Engineer: The binder covers a largely helical surface of a DksA/TraR C4-type zinc finger protein from Chloroflexota, where hydrophobic side chains lie among many charged ones.

The target sequence is: MAKKGSKAQLEKLELERQQTLAELERLKKELSAEIEMDDVDDSASDLIERDKTQAIIFTLERRLEEIDHAIKHAQENRYGICERCGKEIEPERLEIFPEATLCVACKRETERLARMQRAED

The starting design, a 94-residue minibinder, is: QLSASLLDYQAVLEIYSIYRSGYAIDPDATAEDLAEYFKNYPYSEDDIVGEEELEFDGETYKLQAIKDKKTGNYYFLLLDSDGNIIPVAKLKAR

Predicted complex (target, then binder):
Amino acid sequence: MAKKGSKAQLEKLELERQQTLAELERLKKELSAEIEMDDVDDSASDLIERDKTQAIIFTLERRLEEIDHAIKHAQENRYGICERCGKEIEPERLEIFPEATLCVACKRETERLARMQRAED
Amino acid sequence: QLSASLLDYQAVLEIYSIYRSGYAIDPDATAEDLAEYFKNYPYSEDDIVGEEELEFDGETYKLQAIKDKKTGNYYFLLLDSDGNIIPVAKLKAR
């Protein structure tokens, strides 16, 4: 699959941003409504469900940050180019993760280094 | 009858697949059959097109996106801290 032009990919990223933001708002409303309706139920399943919802919200917030970063990258005509090593990002990766700004190898290395820094503290 | 790990993985897989432009989870592919498939036919590191670490309730999980060379399909796999595949979802184009 050839690398797409930046205008088409920017439109795709904006669509994903809007969809992610809409789902994030839905989940935040759902969580807030649950808290406001009743006393917090003490059942283990209710607590697990709220923890699950919070984890999804955190994941979507991180994804919004990645999408915004990718939009900036695309606006600079660097879409599809790994920002760490400068090589072309795998087309198969961009097909599933259009917001990727790192190739698979650099993504893994960046996360490995972050884990090592956290462990020093 | 739901376990904490089952609750966590379905939500994550849906979020990662539902909002991808062009792809959705294939409802006709059962997670159990796909987990058995990858147990018998392990994928290689070269098949991994995406990876993210997730933390739920003190446990670390790994979400991997795979393009399987044998089928040509994309899959999401959730792995526990021991590397066991918990759920699998097949992706299909919209």

Analyst: All the structures and outcomes here are computed, and none is measured. Each variant is compared with the baseline, the best design up to that point.

Engineer: What does Y74N do? On the binder's fourth strand, Y74 lies against target E92, E95 and I96 and hydrogen-bonds to E95.

Analyst: Predicted binding is reduced, and the complex cannot be placed reliably. Asparagine can form hydrogen bonds, but probably lacks the reach and broad face of the tyrosine ring.

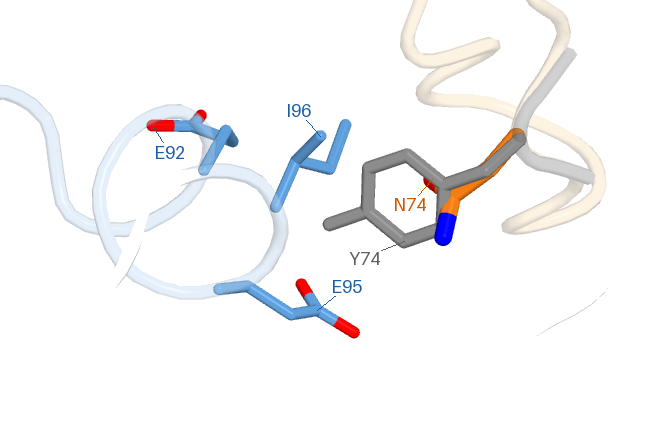
Y74N beside target E92, E95 and I96, with the old side chain gray, the new one orange and target residues blue. Dashes in these pictures mark polar contacts in a single prediction; the text counts only contacts that most of the models share.

Engineer: And V49M, on the second strand? V49 rests against target E92 and R93, and its backbone hydrogen-bonds to R93.

Analyst: It greatly reduces predicted binding and leaves the arrangement uncertain. Valine branches close to the backbone, which suits a strand, and flexible methionine may support that backbone bond less well.

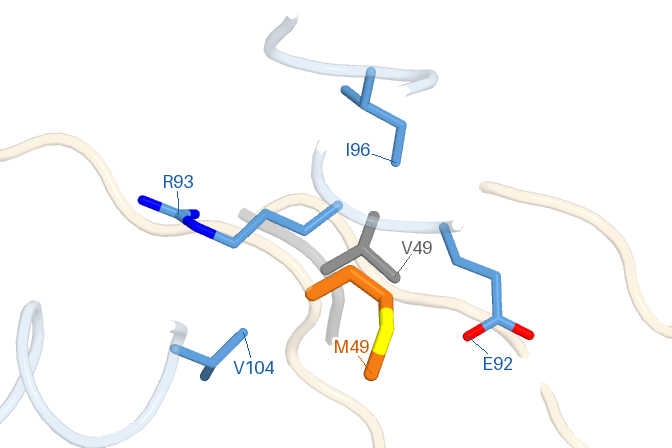
V49M with target E92, R93, I96 and V104.

Engineer: Suppose the same valine changes through V49D, together with G50E. Binder G50 only grazes target R93, F97 and V104.

Analyst: Again predicted binding is greatly reduced, with no dependable model of the complex. Two acids near target E92 and a hydrophobic patch could be costly, though either swap might be responsible.

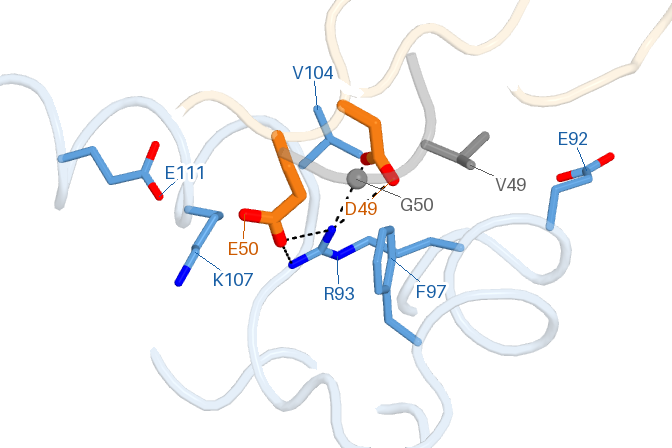
V49D and G50E near target E92, R93, F97 and V104.

Engineer: How about D8E with L91R? In the binder, loop residue D8 brushes target K52, and L91 on the fifth strand brushes target I96.

Analyst: Predicted binding is sharply reduced, and no trustworthy placement emerges. Such light contacts explain little. Arginine may be unwelcome beside hydrophobic I96, but its effect is not isolated.

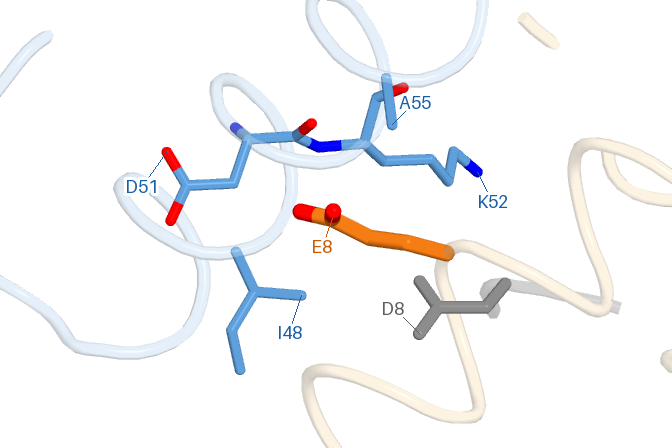
D8E with target I48, D51, K52 and A55.

Engineer: What if G50S accompanies Y74L? That changes the glycine near target R93 and the tyrosine bonded to target E95.

Analyst: The pair reduces predicted binding. S50 hydrogen-bonds to R93 and lies against R93 and F97, but L74 makes no lasting contact, and binder Y23 loses target I96. Since Y74N alone also reduces predicted binding, the missing tyrosine is the likelier cause.

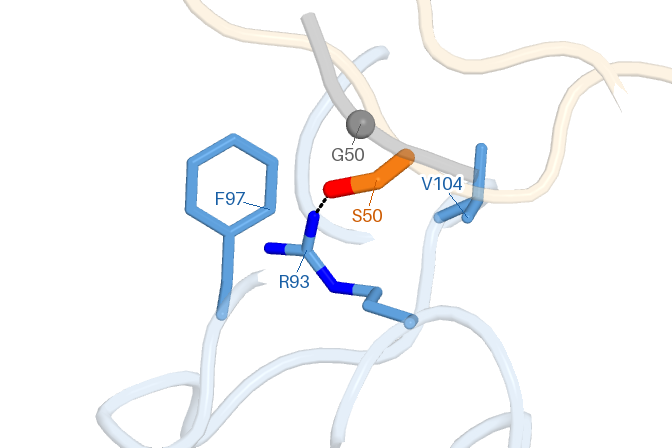
G50S with target R93, F97 and V104.

Engineer: Take L2P in a loop and V12F in the first helix. Neither binder residue has a consistent contact with the target.

Analyst: Predicted binding is improved, and this variant becomes the baseline. P2 still makes no regular contact, F12 just reaches target T59, and binder A11 loses target I56. Those contacts do not explain the gain, and neither swap can be credited alone.

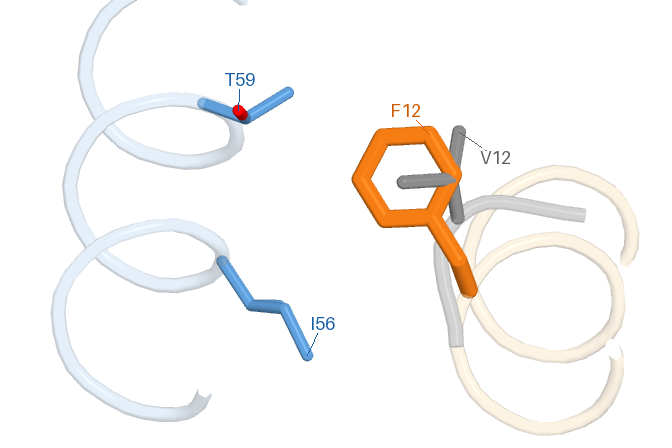
V12F with target I56 and T59.

Engineer: What about Y19T? In this baseline, Y19 on the binder's first helix leans against target L60.

Analyst: Predicted binding is essentially unchanged, so the baseline keeps its tyrosine. T19 hydrogen-bonds to target R63, while binder E51 comes near the similarly charged target E111. The new polar contact may roughly offset the lost packing.

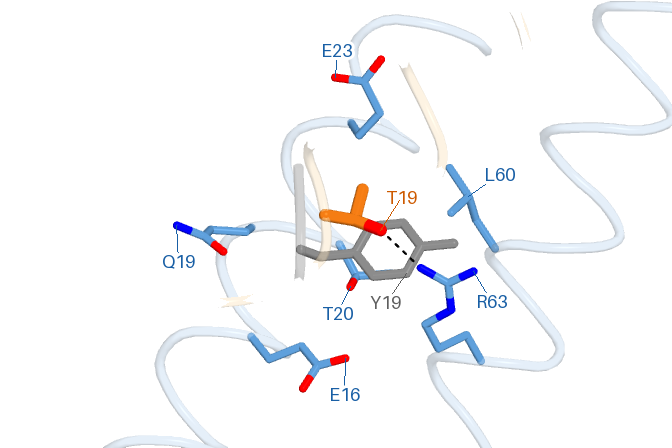
Y19T with target residues including L60 and R63.

Engineer: Consider S5N and E51N. Binder S5 is a loop residue without a regular partner, while E51 on the second strand lies along target R108 and forms a salt bridge with it.

Analyst: Here predicted binding is greatly reduced. N5 also finds no partner, and N51 only skims target K107, R108 and E111. Binder E53 loses a salt bridge to target R118 as well. Weaker charge pairing along this strand is a plausible cause, though S5N may contribute.

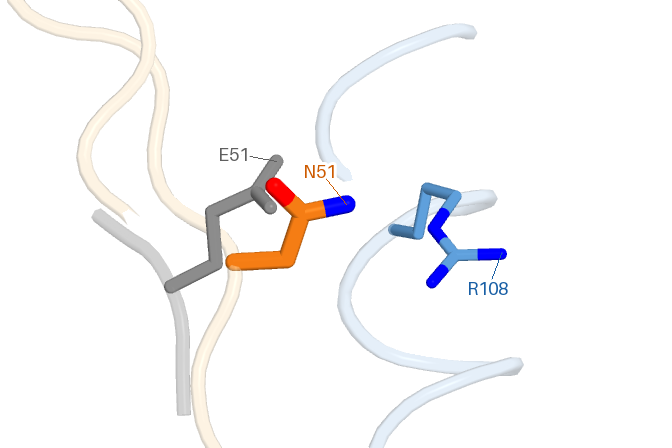
E51N with target R108.

Engineer: What comes of R20F with Y74S? Binder R20, in a loop, touches target I96 and F97, pairs with E99 and sits near positive R63. Y74 covers target E92, E95 and I96, here bonding to the E92 backbone.

Analyst: The variant shows much reduced predicted binding, and its position on the target is unresolved. Phenylalanine cannot make the salt bridge, and serine removes the ring at 74. That fits the earlier tyrosine swaps, so R20F cannot be judged separately.

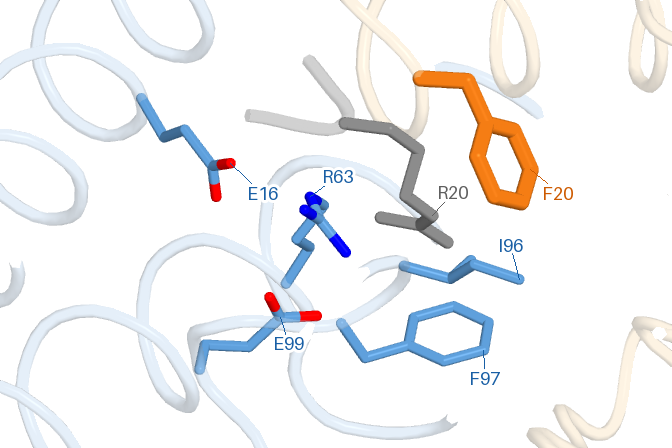
R20F with target E16, R63, I96, F97 and E99.

Engineer: And Y16Q with E45W? On the binder, helix residue Y16 lightly touches target R63, and loop residue E45 makes a salt bridge with target R108.

Analyst: Predicted binding is reduced. Q16 has no persistent contact, while W45 lies against R108. Tryptophan can stack with arginine, but that may not repay the lost charge pair. Removing the ring at 16 could matter too.

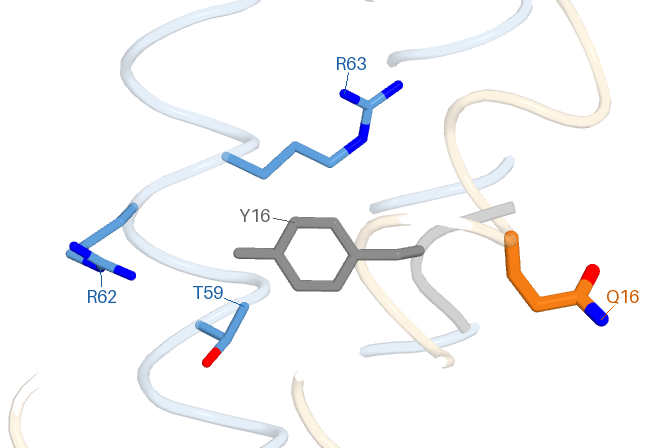
Y16Q with target T59, R62 and R63.

Engineer: What does E52N do by itself? On the binder's second strand, E52 forms a salt bridge with target R62 but also sits near acidic E66.

Analyst: That one swap greatly reduces predicted binding and leaves no convincing complex. The attraction to arginine apparently outweighs any repulsion from E66, and a shorter, neutral amide seems a poor substitute.

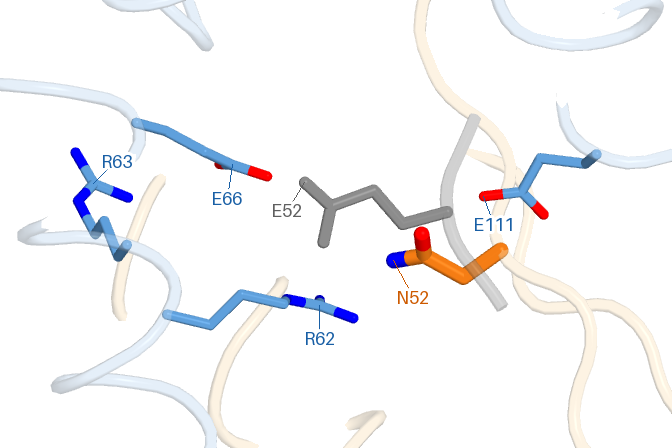
E52N with target R62, R63, E66 and E111.

Engineer: How do I15M and L91I fare? I15 in the binder's first helix rests on target I56, and binder L91 is in faint contact with target I96.

Analyst: Despite the conservative chemistry, predicted binding is greatly reduced. M15 still meets I56, while I91 has no stable contact. Binder E51 now sits near target E111, in place of binder E53. Side-chain shape may matter, but these modest changes hardly explain so large a drop.

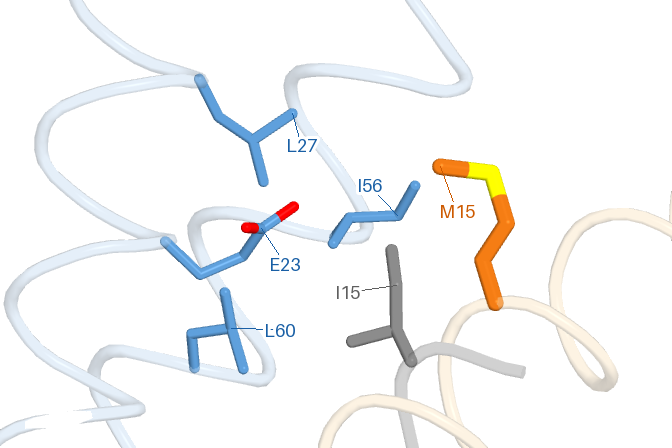
I15M with target E23, L27, I56 and L60.

Engineer: What about E52R with A65M? Binder E52 pairs with target R62 near E66, and A65 on the third strand sits against target F97.

Analyst: Predicted binding is heavily reduced, and the model cannot settle on an arrangement. Reversing the charge could repel R62, consistent with the need for an acid suggested by E52N. Methionine might also crowd F97.

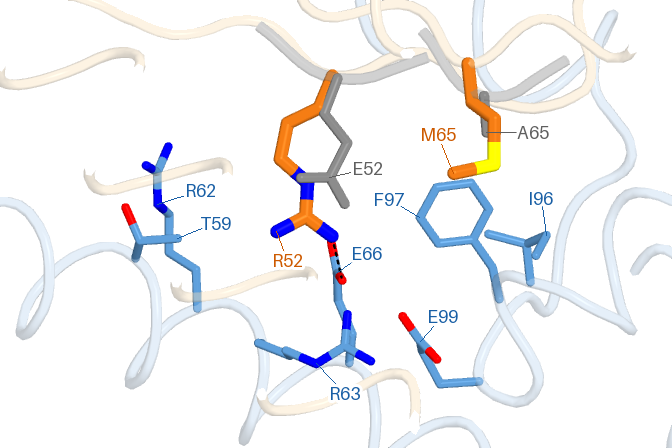
E52R and A65M with target residues including R62, R63, E66 and F97.

Engineer: Take G50N alone, at the binder glycine that skirts target R93, F97 and V104.

Analyst: It improves predicted binding and joins L2P and V12F in the baseline. N50 hydrogen-bonds to R93 and fits against F97, so a modest, neutral polar side chain seems to use space that glycine leaves empty. Serine makes similar contacts, and any benefit from it may be masked by Y74L.

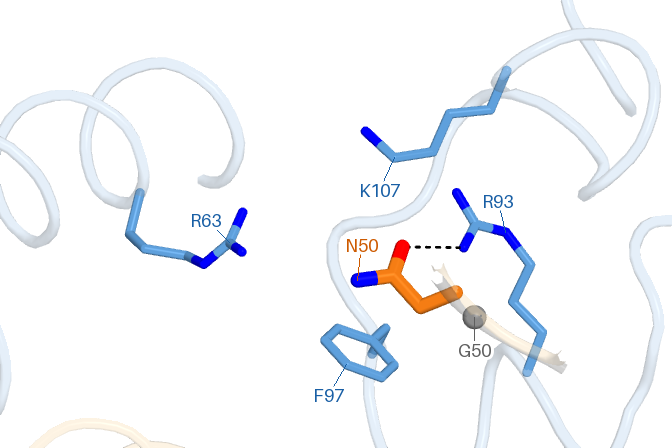
G50N with target R63, R93, F97 and K107.

Engineer: Now Y16S, L54M, F76I and L91Y together? Binder Y16 grazes target T59, R63 and F97. On the binder's strands, L54 brushes target T59, F76 presses against F97, and L91 just reaches I96.

Analyst: Together they reduce predicted binding. The binder shifts, and none of the new residues holds a contact. Binder Y9, I18 and S21 gain contacts with target I56, I96 and E95 respectively, but binder D8 loses its salt bridge to K52, and R20 lets go of I96 and F97. Removing aromatic rings around F97 may contribute, though no swap is isolated.

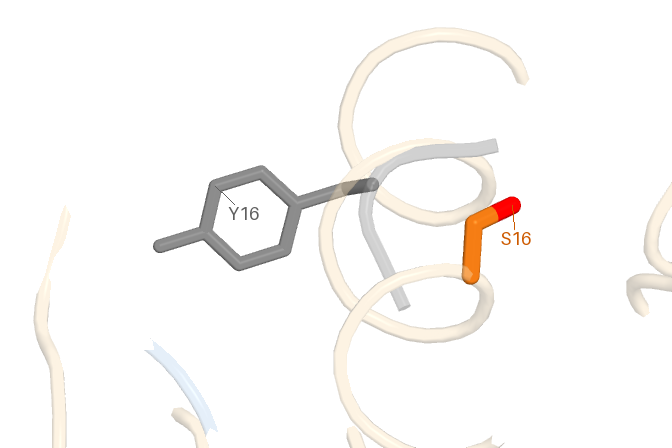
Y16S, with the old binder laid onto the new pose and no target residue close enough to draw.

Engineer: What of E45S with L91V? These replace a binder acid paired with target R108 and the leucine at the edge of target I96.

Analyst: The result is greatly reduced predicted binding. S45 only brushes R108, and V91 keeps no contact. Binder I15 and Y19 gain packing with target T59 and R63, but binder D8, S21 and Y23 lose interactions with K52, K12 and E95 respectively. Both the missing charge and the shorter side chain at 91 are plausible causes.

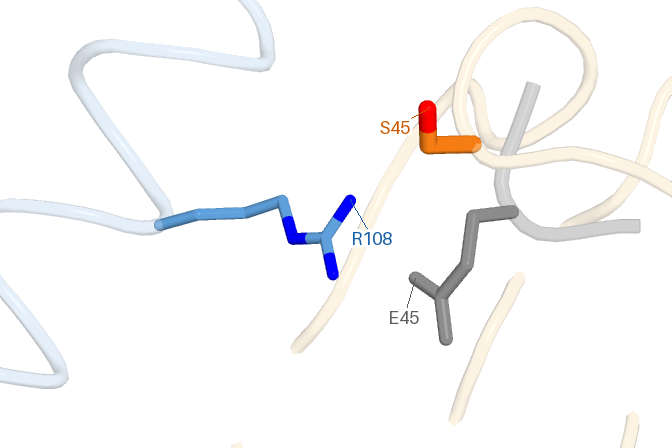
E45S with target R108.

Engineer: How about R20N, G22S, E45D and V49I? Binder R20 bonds to the target I96 backbone, touches F97, pairs with E99 and lies near R63. Loop residue G22 has no regular contact. E45 pairs with target R108, and V49 meets target E92 and R93, bonding to R93 through its backbone.

Analyst: Predicted binding is improved, and all four swaps enter the baseline. The binder shifts. N20 keeps the I96 bond, giving up the E99 pairing but also the like charge near R63. S22 hydrogen-bonds to target K12, and D45 preserves the salt bridge. I49 retains valine's contacts and adds I96.

Elsewhere, binder I15 gains target T59 and L60, and Y16 bonds to the I96 backbone, while binder D8 and F56 lose target K52 and S21 loses K12. Keeping an acid at 45 and a branched hydrophobe at 49 probably suits this surface, but the credit belongs to the set.

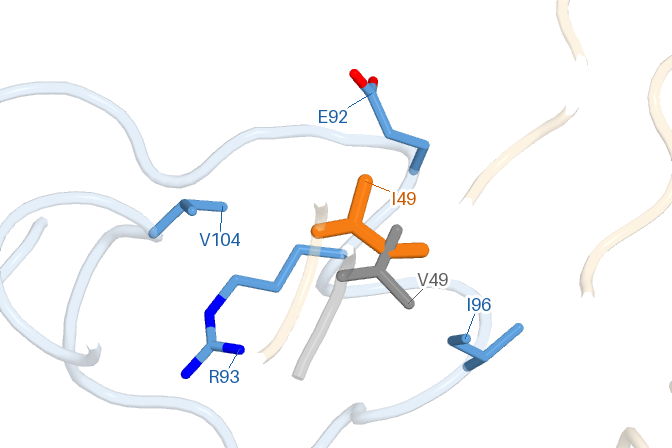
V49I with target E92, R93, I96 and V104.

Engineer: And A11L, S21D, E55R and F76T? In the binder, helix residue A11 grazes target I56, and loop residue S21 lies against and hydrogen-bonds to target E16. On the strands, E55 pairs with target R118 and F76 meets target F97.

Analyst: This combination greatly reduces predicted binding, and the binder moves. L11 rests against I56, but D21 and T76 hold no contacts, and R55 sits against positive R118. Binder I15 loses target L60, and Y16 loses I96. Charge repulsion at 21 and 55 and the missing ring at 76 could all contribute.

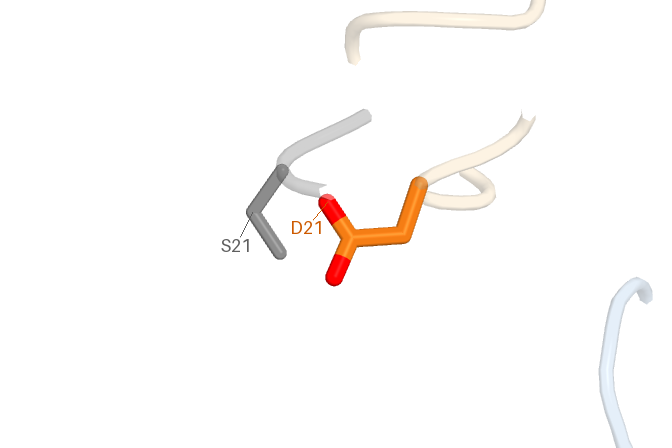
S21D, with the old binder laid onto the new pose and no target residue near enough to show.

Engineer: Which design comes out best overall?

Analyst: The one carrying L2P, V12F, R20N, G22S, E45D, V49I and G50N. Its predicted binding is greatly improved over the start, and its interface is modelled with confidence.

Its sequence is: QPSASLLDYQAFLEIYSIYNSSYAIDPDATAEDLAEYFKNYPYSDDDIINEEELEFDGETYKLQAIKDKKTGNYYFLLLDSDGNIIPVAKLKAR

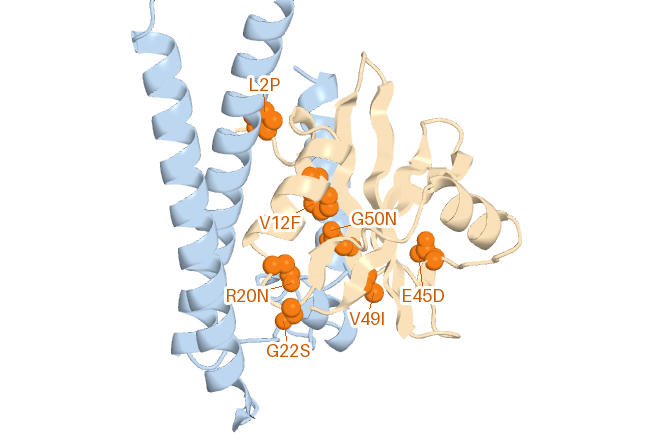
The whole final complex, with the target pale blue, the binder pale orange and side chains that differ from the start as orange spheres.

Engineer: So what does this target want from a binder?

Analyst: The predictions favor close packing around target I96 and F97, with polar contacts alongside. The best design surrounds that patch with aromatic Y16, Y23, Y74 and F76, small A65, and hydrophobic I49 and L91. Swaps made alone support tyrosine at 74, a branched side chain at 49 and asparagine at 50, which bonds to target R93. Binder I15 covers a second patch at target I56, T59 and L60.

They also favor acids facing the target's arginines: binder D45 and E51 with R108, E52 with R63 in the final model, E53 with R115, and E55 with R118. The clearest evidence is at 52. Small, neutral polar residues at binder positions 20 to 22 bond to target I96, E16 and K12, though their support comes from combined swaps.

The predictions argue against neutralizing or reversing those acids, shrinking the rings at 16, 74 and 76, or putting methionine or aspartate at 49. Every variant that replaces L91 also has reduced predicted binding, but always alongside other swaps, so keeping that leucine is a more tentative preference.